# A nanobody interface with a SocA-like Panacea domain

The target is an antitoxin SocA-like Panacea domain-containing protein from unclassified Betaproteobacteria. Its site spans helices, loops and a strand, mixing aromatic and charged side chains.

Target sequence: MPSHFEFEPEKALAVAAYLADRTGETMYTILKMIYVVDRLHLERYGRPVTGDDFIAMEQGACPSKIYDSMKALRGEHKKNWLPESERFLKVDPETFDVDVFDMPSLDVLSESDIECLDAVISALKRKGRWHIRRLAHDSAWKATDRNKPMDLITIAESLNDGAMVAKHLQERFQ

Starting nanobody (VHH) sequence: QVQLQESGGGLVQPGGSLRLSCAASGTAVRIDLMGWYRQAPGKERELVASIASEDEITYAESVEGRFTISRDNVKNTLYLQMNSLKPEDTAMYYCRDILDRSWGQGTQVTVSS

Co-folded model of the target and the binder:
Amino acid sequence: MPSHFEFEPEKALAVAAYLADRTGETMYTILKMIYVVDRLHLERYGRPVTGDDFIAMEQGACPSKIYDSMKALRGEHKKNWLPESERFLKVDPETFDVDVFDMPSLDVLSESDIECLDAVISALKRKGRWHIRRLAHDSAWKATDRNKPMDLITIAESLNDGAMVAKHLQERFQ
Amino acid sequence: QVQLQESGGGLVQPGGSLRLSCAASGTAVRIDLMGWYRQAPGKERELVASIASEDEITYAESVEGRFTISRDNVKNTLYLQMNSLKPEDTAMYYCRDILDRSWGQGTQVTVSS
């Protein structure tokens, strides 16, 4: 059994648009927020929101498929994993800001998904980009070689009630 | 707050080289995502090169193969090695911490015979 969740492309698009619309941040801040959202939802509800894989980059934990998609939206030759995202989002090639010029459907986002998104937006607005960056340099990131995949069980072990979440994931994927 | 100080600009002949430096300082400095930008007289500021990691570097098409961005995380210093300089490279060069959205004051590069 694989030890990770499946990537949810429609949720990932909705998440990216939701965060960009409400924050106006660069792609790099939004990527850190997505990690923190997925981690928070895993902590609270036993699953991520987007289901992306995370890479331990110098700049913090990074969702890999969404990162490639943001680079594609910026004009780089990368796979875009976000369905029809060019209809809704642009990444400014000079500033790296994520601009939302139309909102995709948010119907795929559950109440718990939105709860976690709003919590992370609030953390950004109250404590700043430094706080989000620090959250993305967590113990799971520190335990992973730079530019290598972060292990889902290790991420779970870094959480409040992490032993219980890790046991749940192990039972789910055995 | 990140503070950025560029140095290393100057007057150089076409075909010459310069190395720009950007020293970063502040209470919580990390040079995670950095960029060099330039602004020529009468033009808008443009991205020249950015670095997120040693494997995640981008260059403007006009400088690719001639310029090399690098950083030293011990010294908190960003570099731009500029080779095979052309008159069209003449500009004020700026260092930027992209995550913090902060800018340096700039250093002038003039390529003239």

Residues are numbered sequentially along each chain, not by an antibody scheme. The binder meets the target through its framework and three variable loops, CDR1 to CDR3. Each trial edits the baseline, the best design so far, and is compared with it. All structures and rankings come from computational prediction rather than an assay.

## CDR2 and CDR1 at the target's helices

The first trial is Glu56→Asp in CDR2. The glutamate lies against target Tyr67, hydrogen-bonds to it and forms a salt bridge with target Lys71. The design ranks better and becomes the baseline. Asp56 hydrogen-bonds to target Tyr28 and Tyr67, rests against Tyr28 and pairs with Arg74, despite the nearby target Glu76. The shorter side chain probably positions its carboxylate better between the tyrosines.

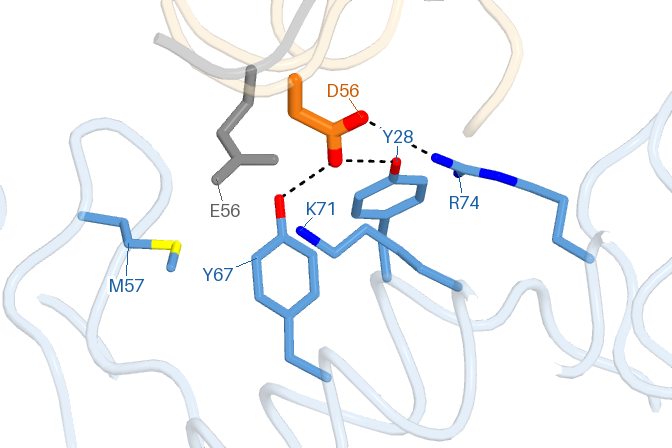
Glu56→Asp, with the old side chain gray, the new one orange, and target Tyr28, Tyr67, Lys71 and Arg74 blue. Throughout, dashed lines are the polar contacts of just the one model drawn; some don't hold up in repeat predictions, and the text doesn't count them.

Arg30→Glu reverses the charge of a CDR1 residue that leans on target Trp130. The ranking is about the same, so the baseline stays. Glu30 keeps that contact and adds a salt bridge with target Arg133, showing that an extra charge pair need not improve a design.

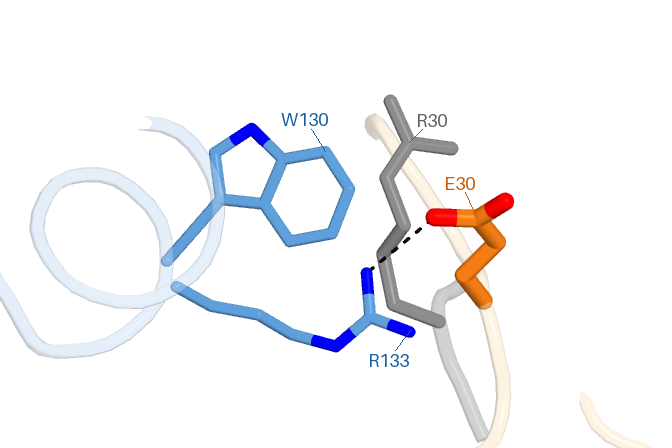
Arg30→Glu beside target Trp130 and Arg133.

Glu54→Ala trims a CDR2 side chain with no consistent target contact. The modelled interface is essentially unchanged, and the edit is dropped. Alanine only grazes target Glu58, so neither side chain appears to contribute much.

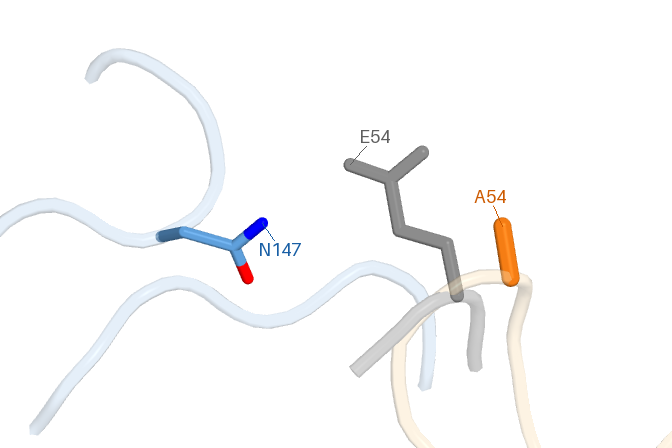
Glu54→Ala near target Asn147.

## Charged contacts of CDR3 and CDR2

Arg101→Leu replaces a CDR3 arginine that hydrogen-bonds to the backbone of target Gly24 and pairs with Asp97, while lying near the target's like-charged Arg129. This design ranks far worse. Leucine rests against Arg129 but makes neither polar link, and binder Leu47 loses its contacts with target Glu94 and Phe96. These losses apparently outweigh any relief from repulsion.

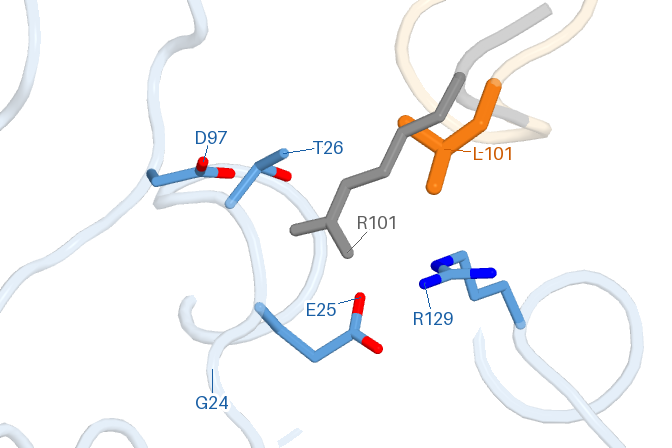
Arg101→Leu with target Gly24, Asp97 and Arg129.

Asp56→Pro exchanges the aspartate that engages target Tyr28, Tyr67 and Arg74. The modelled interface deteriorates sharply. Proline finds no lasting partner, and although neighbouring CDR2 residues gain contacts, binder Asp32 loses its salt bridge with target Arg133. Proline cannot replace the carboxylate's hydrogen bonds and may also distort the loop.

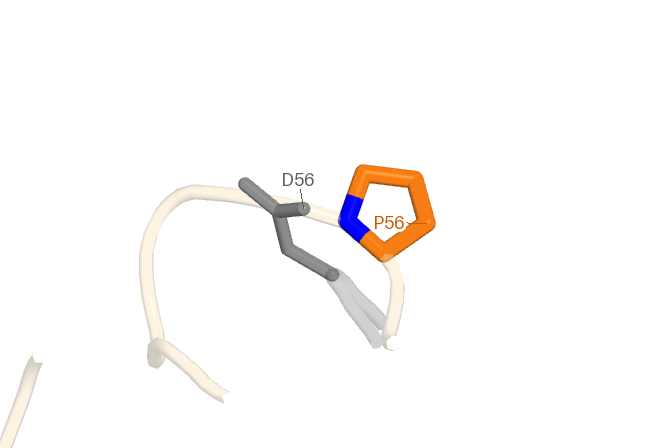
Asp56→Pro, with the old binder overlaid on the new pose and no target residue close enough to draw.

Asp56→Met puts a long, uncharged side chain in place of the same link to the target's tyrosines and Arg74. It ranks far worse, and Asp56 stays. The binder cannot be placed reliably, so no contacts explain the result, though it fits a preference for a short acid here.

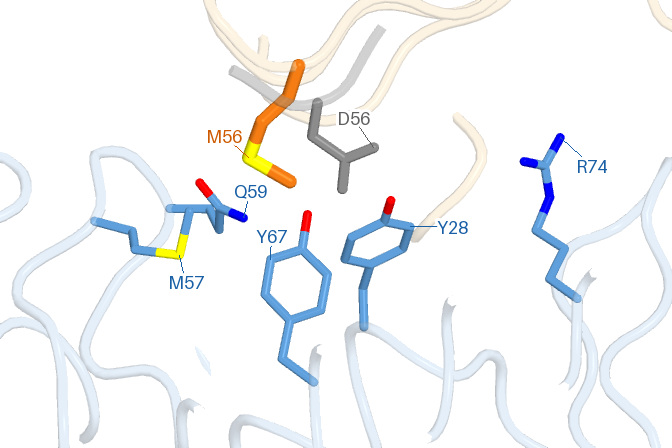
Asp56→Met with target Tyr28, Tyr67 and Arg74.

## CDR1 and the middle of CDR3

Ile31→Thr makes a CDR1 residue more polar at a position with no regular target partner. The ranking hardly moves, and isoleucine is retained. Threonine also stays clear of the target, which probably explains the indifference.

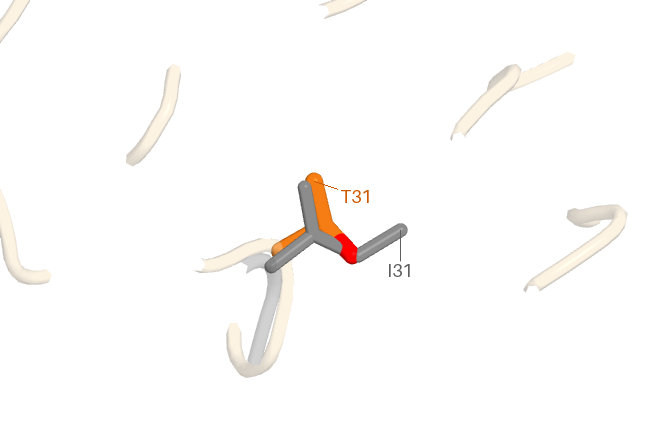
Ile31→Thr, with no target residue near enough to show.

Leu99→Glu introduces a charge in CDR3, where the leucine makes a backbone hydrogen bond with target Arg129. The modelled interface improves, and the edit joins Asp56 in the baseline. Glu99 keeps that bond, lies against target Tyr28, hydrogen-bonds to the side chain and backbone of target Thr29, and pairs with target Lys32. The carboxylate seems to satisfy polar groups that leucine cannot.

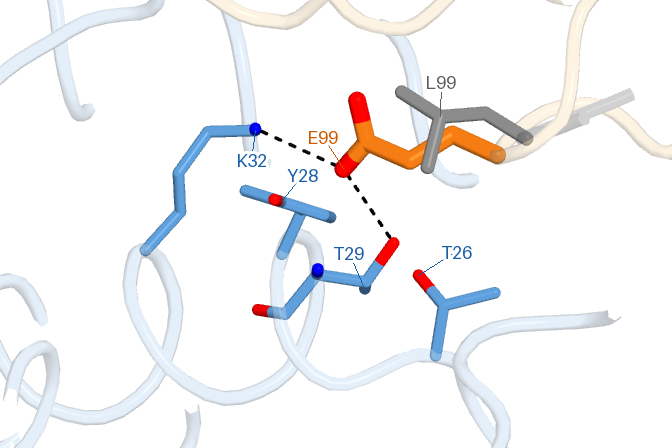
Leu99→Glu among target Thr26, Tyr28, Thr29 and Lys32.

## Around the target's Phe96 and Asp97

Thr58→Lys lengthens a CDR2 residue that only brushes target Arg74, Glu76 and Phe96. The result ranks worse. Lysine settles against Phe96, while binder Leu47 loses its contact with that ring. The lysine may displace a useful framework contact, and its charge may sit poorly near Arg74.

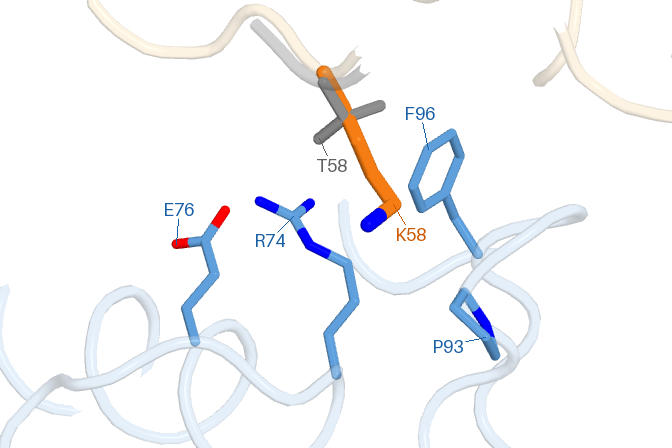
Thr58→Lys near target Arg74, Glu76 and Phe96.

Arg101→Ser shortens the side chain that reaches target Gly24 and Asp97. The modelled interface deteriorates. Serine holds no stable contact, and binder Tyr37 loses its hydrogen bond to the backbone of target Glu94. Together with the leucine trial, this suggests that the position depends on arginine's reach and charge.

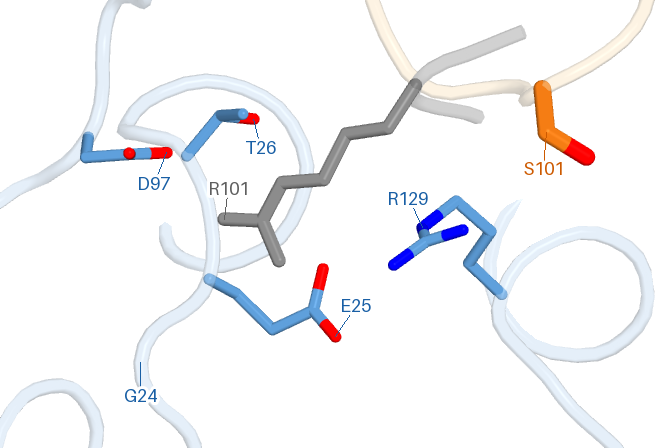
Arg101→Ser with target Gly24, Asp97 and Arg129.

Ser50→Leu enlarges a CDR2 residue that sits against target Phe96. The design ranks far worse, leaving the baseline as it is. Leucine still touches Phe96, but among other rearrangements, binder Ala52 loses its packing with target Tyr28 and binder Asp56 loses its hydrogen bond to it. The extra bulk probably pushes CDR2 off that tyrosine.

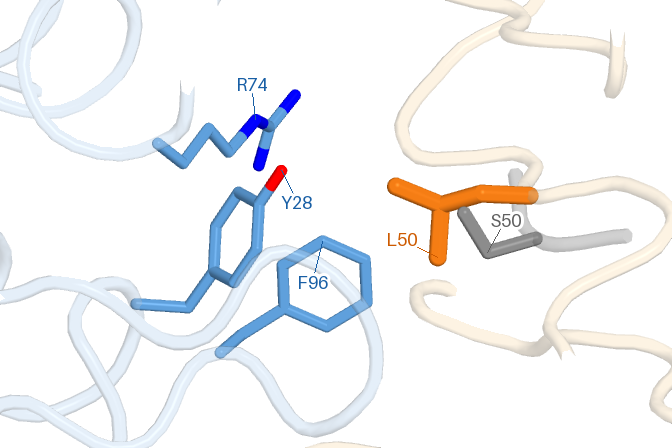
Ser50→Leu beside target Tyr28, Arg74 and Phe96.

## CDR1 and CDR3 near the arginine-rich helix

Ile31→Ser puts a small polar residue where isoleucine has no persistent contact. The two designs rank about equally, and the edit is set aside. Serine likewise finds no partner, and the contacts gained and lost elsewhere appear to make little net difference.

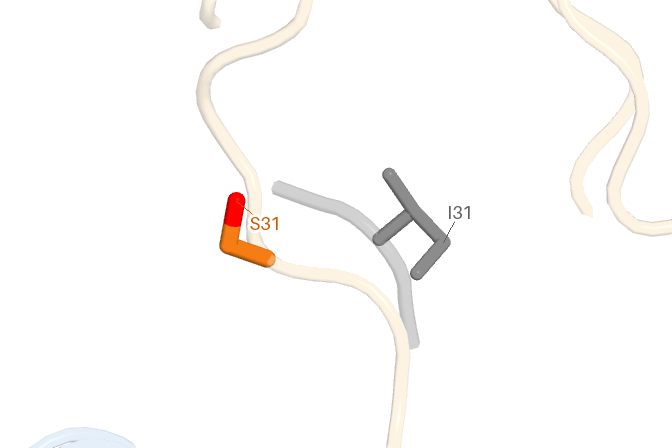
Ile31→Ser, with the old binder overlaid on the new pose and no target residue within drawing range.

Arg30→Ala removes a side chain that, in this baseline, pairs with target Glu58 and lies against the like-charged target Arg133. The ranking holds steady, and Arg30 remains. Alanine scarcely reaches Arg133. Losing an attraction and a repulsion may balance out, although the glutamate result suggests that this position is simply tolerant.

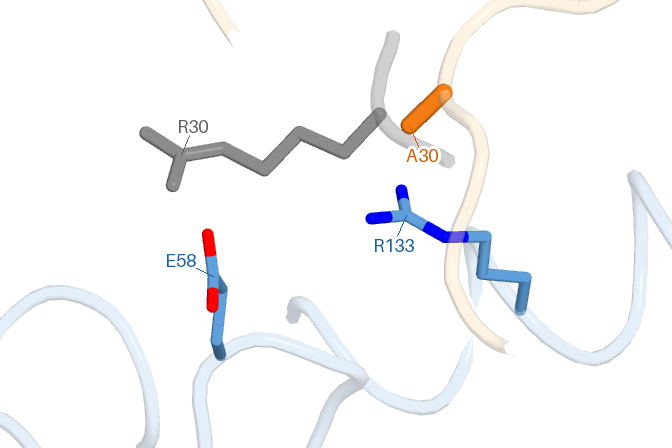
Arg30→Ala with target Glu58 and Arg133.

Asp100→Glu extends a CDR3 acid that only skims target Arg129 and Trp130. This design ranks better and is carried forward. Glu100 forms a salt bridge with Arg129, probably because the extra methylene brings the charges within range. Other contacts shift too: binder Ser53 gains contact with target Glu58, while binder Asp56 gives up its salt bridge with target Arg74.

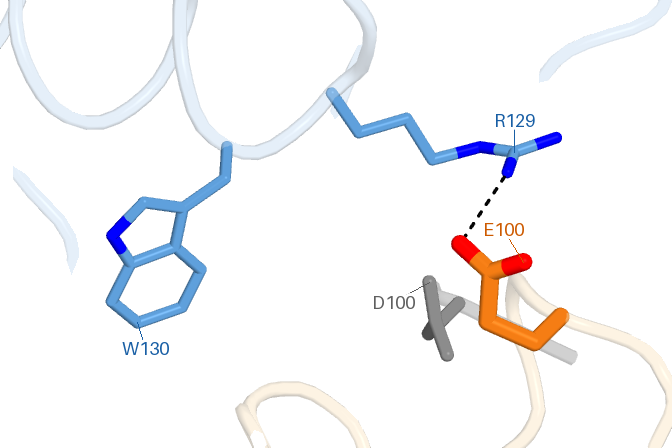
Asp100→Glu beside target Arg129 and Trp130.

## The CDR2 serines

Ser50→Asp places a charge where serine meets the ring of target Phe96. The modelled interface deteriorates greatly. Aspartate keeps that contact and pairs with target Arg74, but the binder shifts, and its Asp32 loses a salt bridge with target Lys32. As with leucine, the surrounding contacts seem to depend on a small, neutral residue here.

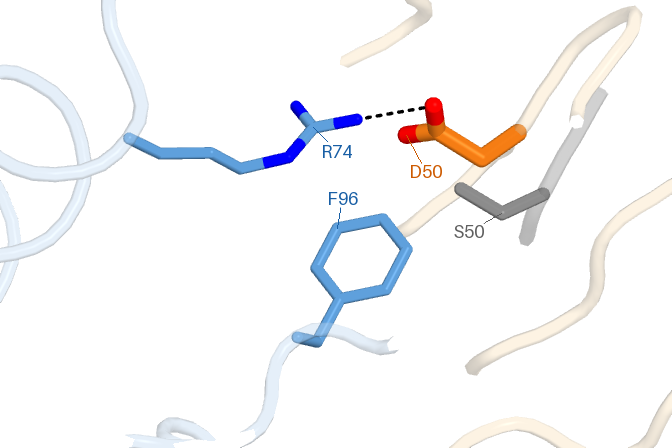
Ser50→Asp with target Arg74 and Phe96.

Ser53→Gly deletes a side chain that touches target Glu58 and hydrogen-bonds to target Gln59. There is no appreciable change in rank, so serine stays. Glycine makes only glancing contact with both, but a new hydrogen bond from binder Asn73 to target Glu58 may compensate.

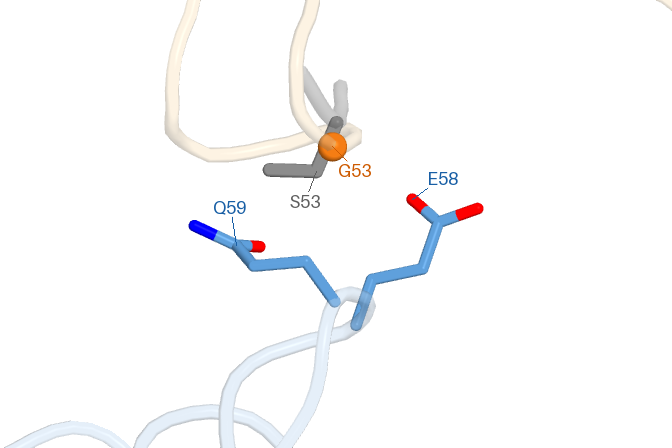
Ser53→Gly next to target Glu58 and Gln59.

## CDR3 at the target's threonines

Glu99→Trp swaps in a large aromatic side chain for the glutamate, which now hydrogen-bonds to target Thr26 and Thr29 and makes a backbone bond with target Arg129. The design ranks worse and is not kept. Tryptophan spreads across target Tyr28, Thr29, Lys32, Arg129, Trp130 and Arg133 but makes none of those bonds. Broad packing appears to be a poor substitute for polar pairing here.

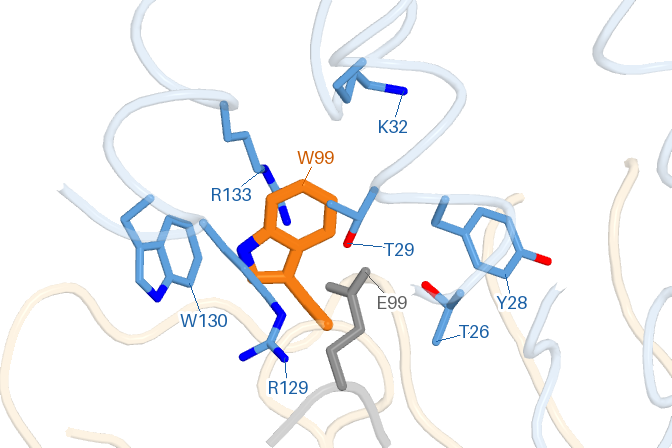
Glu99→Trp among target Thr26, Tyr28, Thr29, Lys32, Arg129, Trp130 and Arg133.

## The whole interface

The best design is Glu56→Asp + Leu99→Glu + Asp100→Glu. It ranks far better than the starting nanobody, and its interface is predicted with confidence.

Final sequence: QVQLQESGGGLVQPGGSLRLSCAASGTAVRIDLMGWYRQAPGKERELVASIASEDDITYAESVEGRFTISRDNVKNTLYLQMNSLKPEDTAMYYCRDIEERSWGQGTQVTVSS

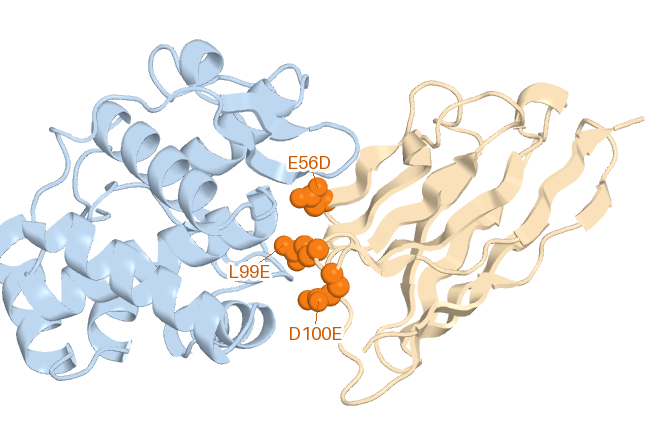
The final complex, with the target pale blue, the binder pale orange and the side chains that differ from the start as orange spheres.

The predictions favor charged binder side chains whose length matches their partners. These are a short acid at 56 for target Tyr28 and Tyr67, glutamate at 99 for target Thr26 and Thr29, glutamate at 100 for target Arg129, and arginine at 101 for target Asp97 and the Gly24 backbone. At binder position 50, they favor a small, neutral serine against target Phe96.

Several unedited residues also support the modelled interface, although their importance is untested. Binder Leu33, Leu47 and Ile98 surround target Phe96, binder Tyr37 bonds to the backbone of target Glu94, and binder Asp32 pairs with target Lys32 and Arg133. Binder positions 30, 31, 53 and 54 tolerate the replacements tried.

The predictions argue against bulk or negative charge at binder position 50, lysine at 58, and uncharged replacements at 56, 99 or 101. They favor a new salt bridge or added packing only where the polar anchors and the overall fit survive.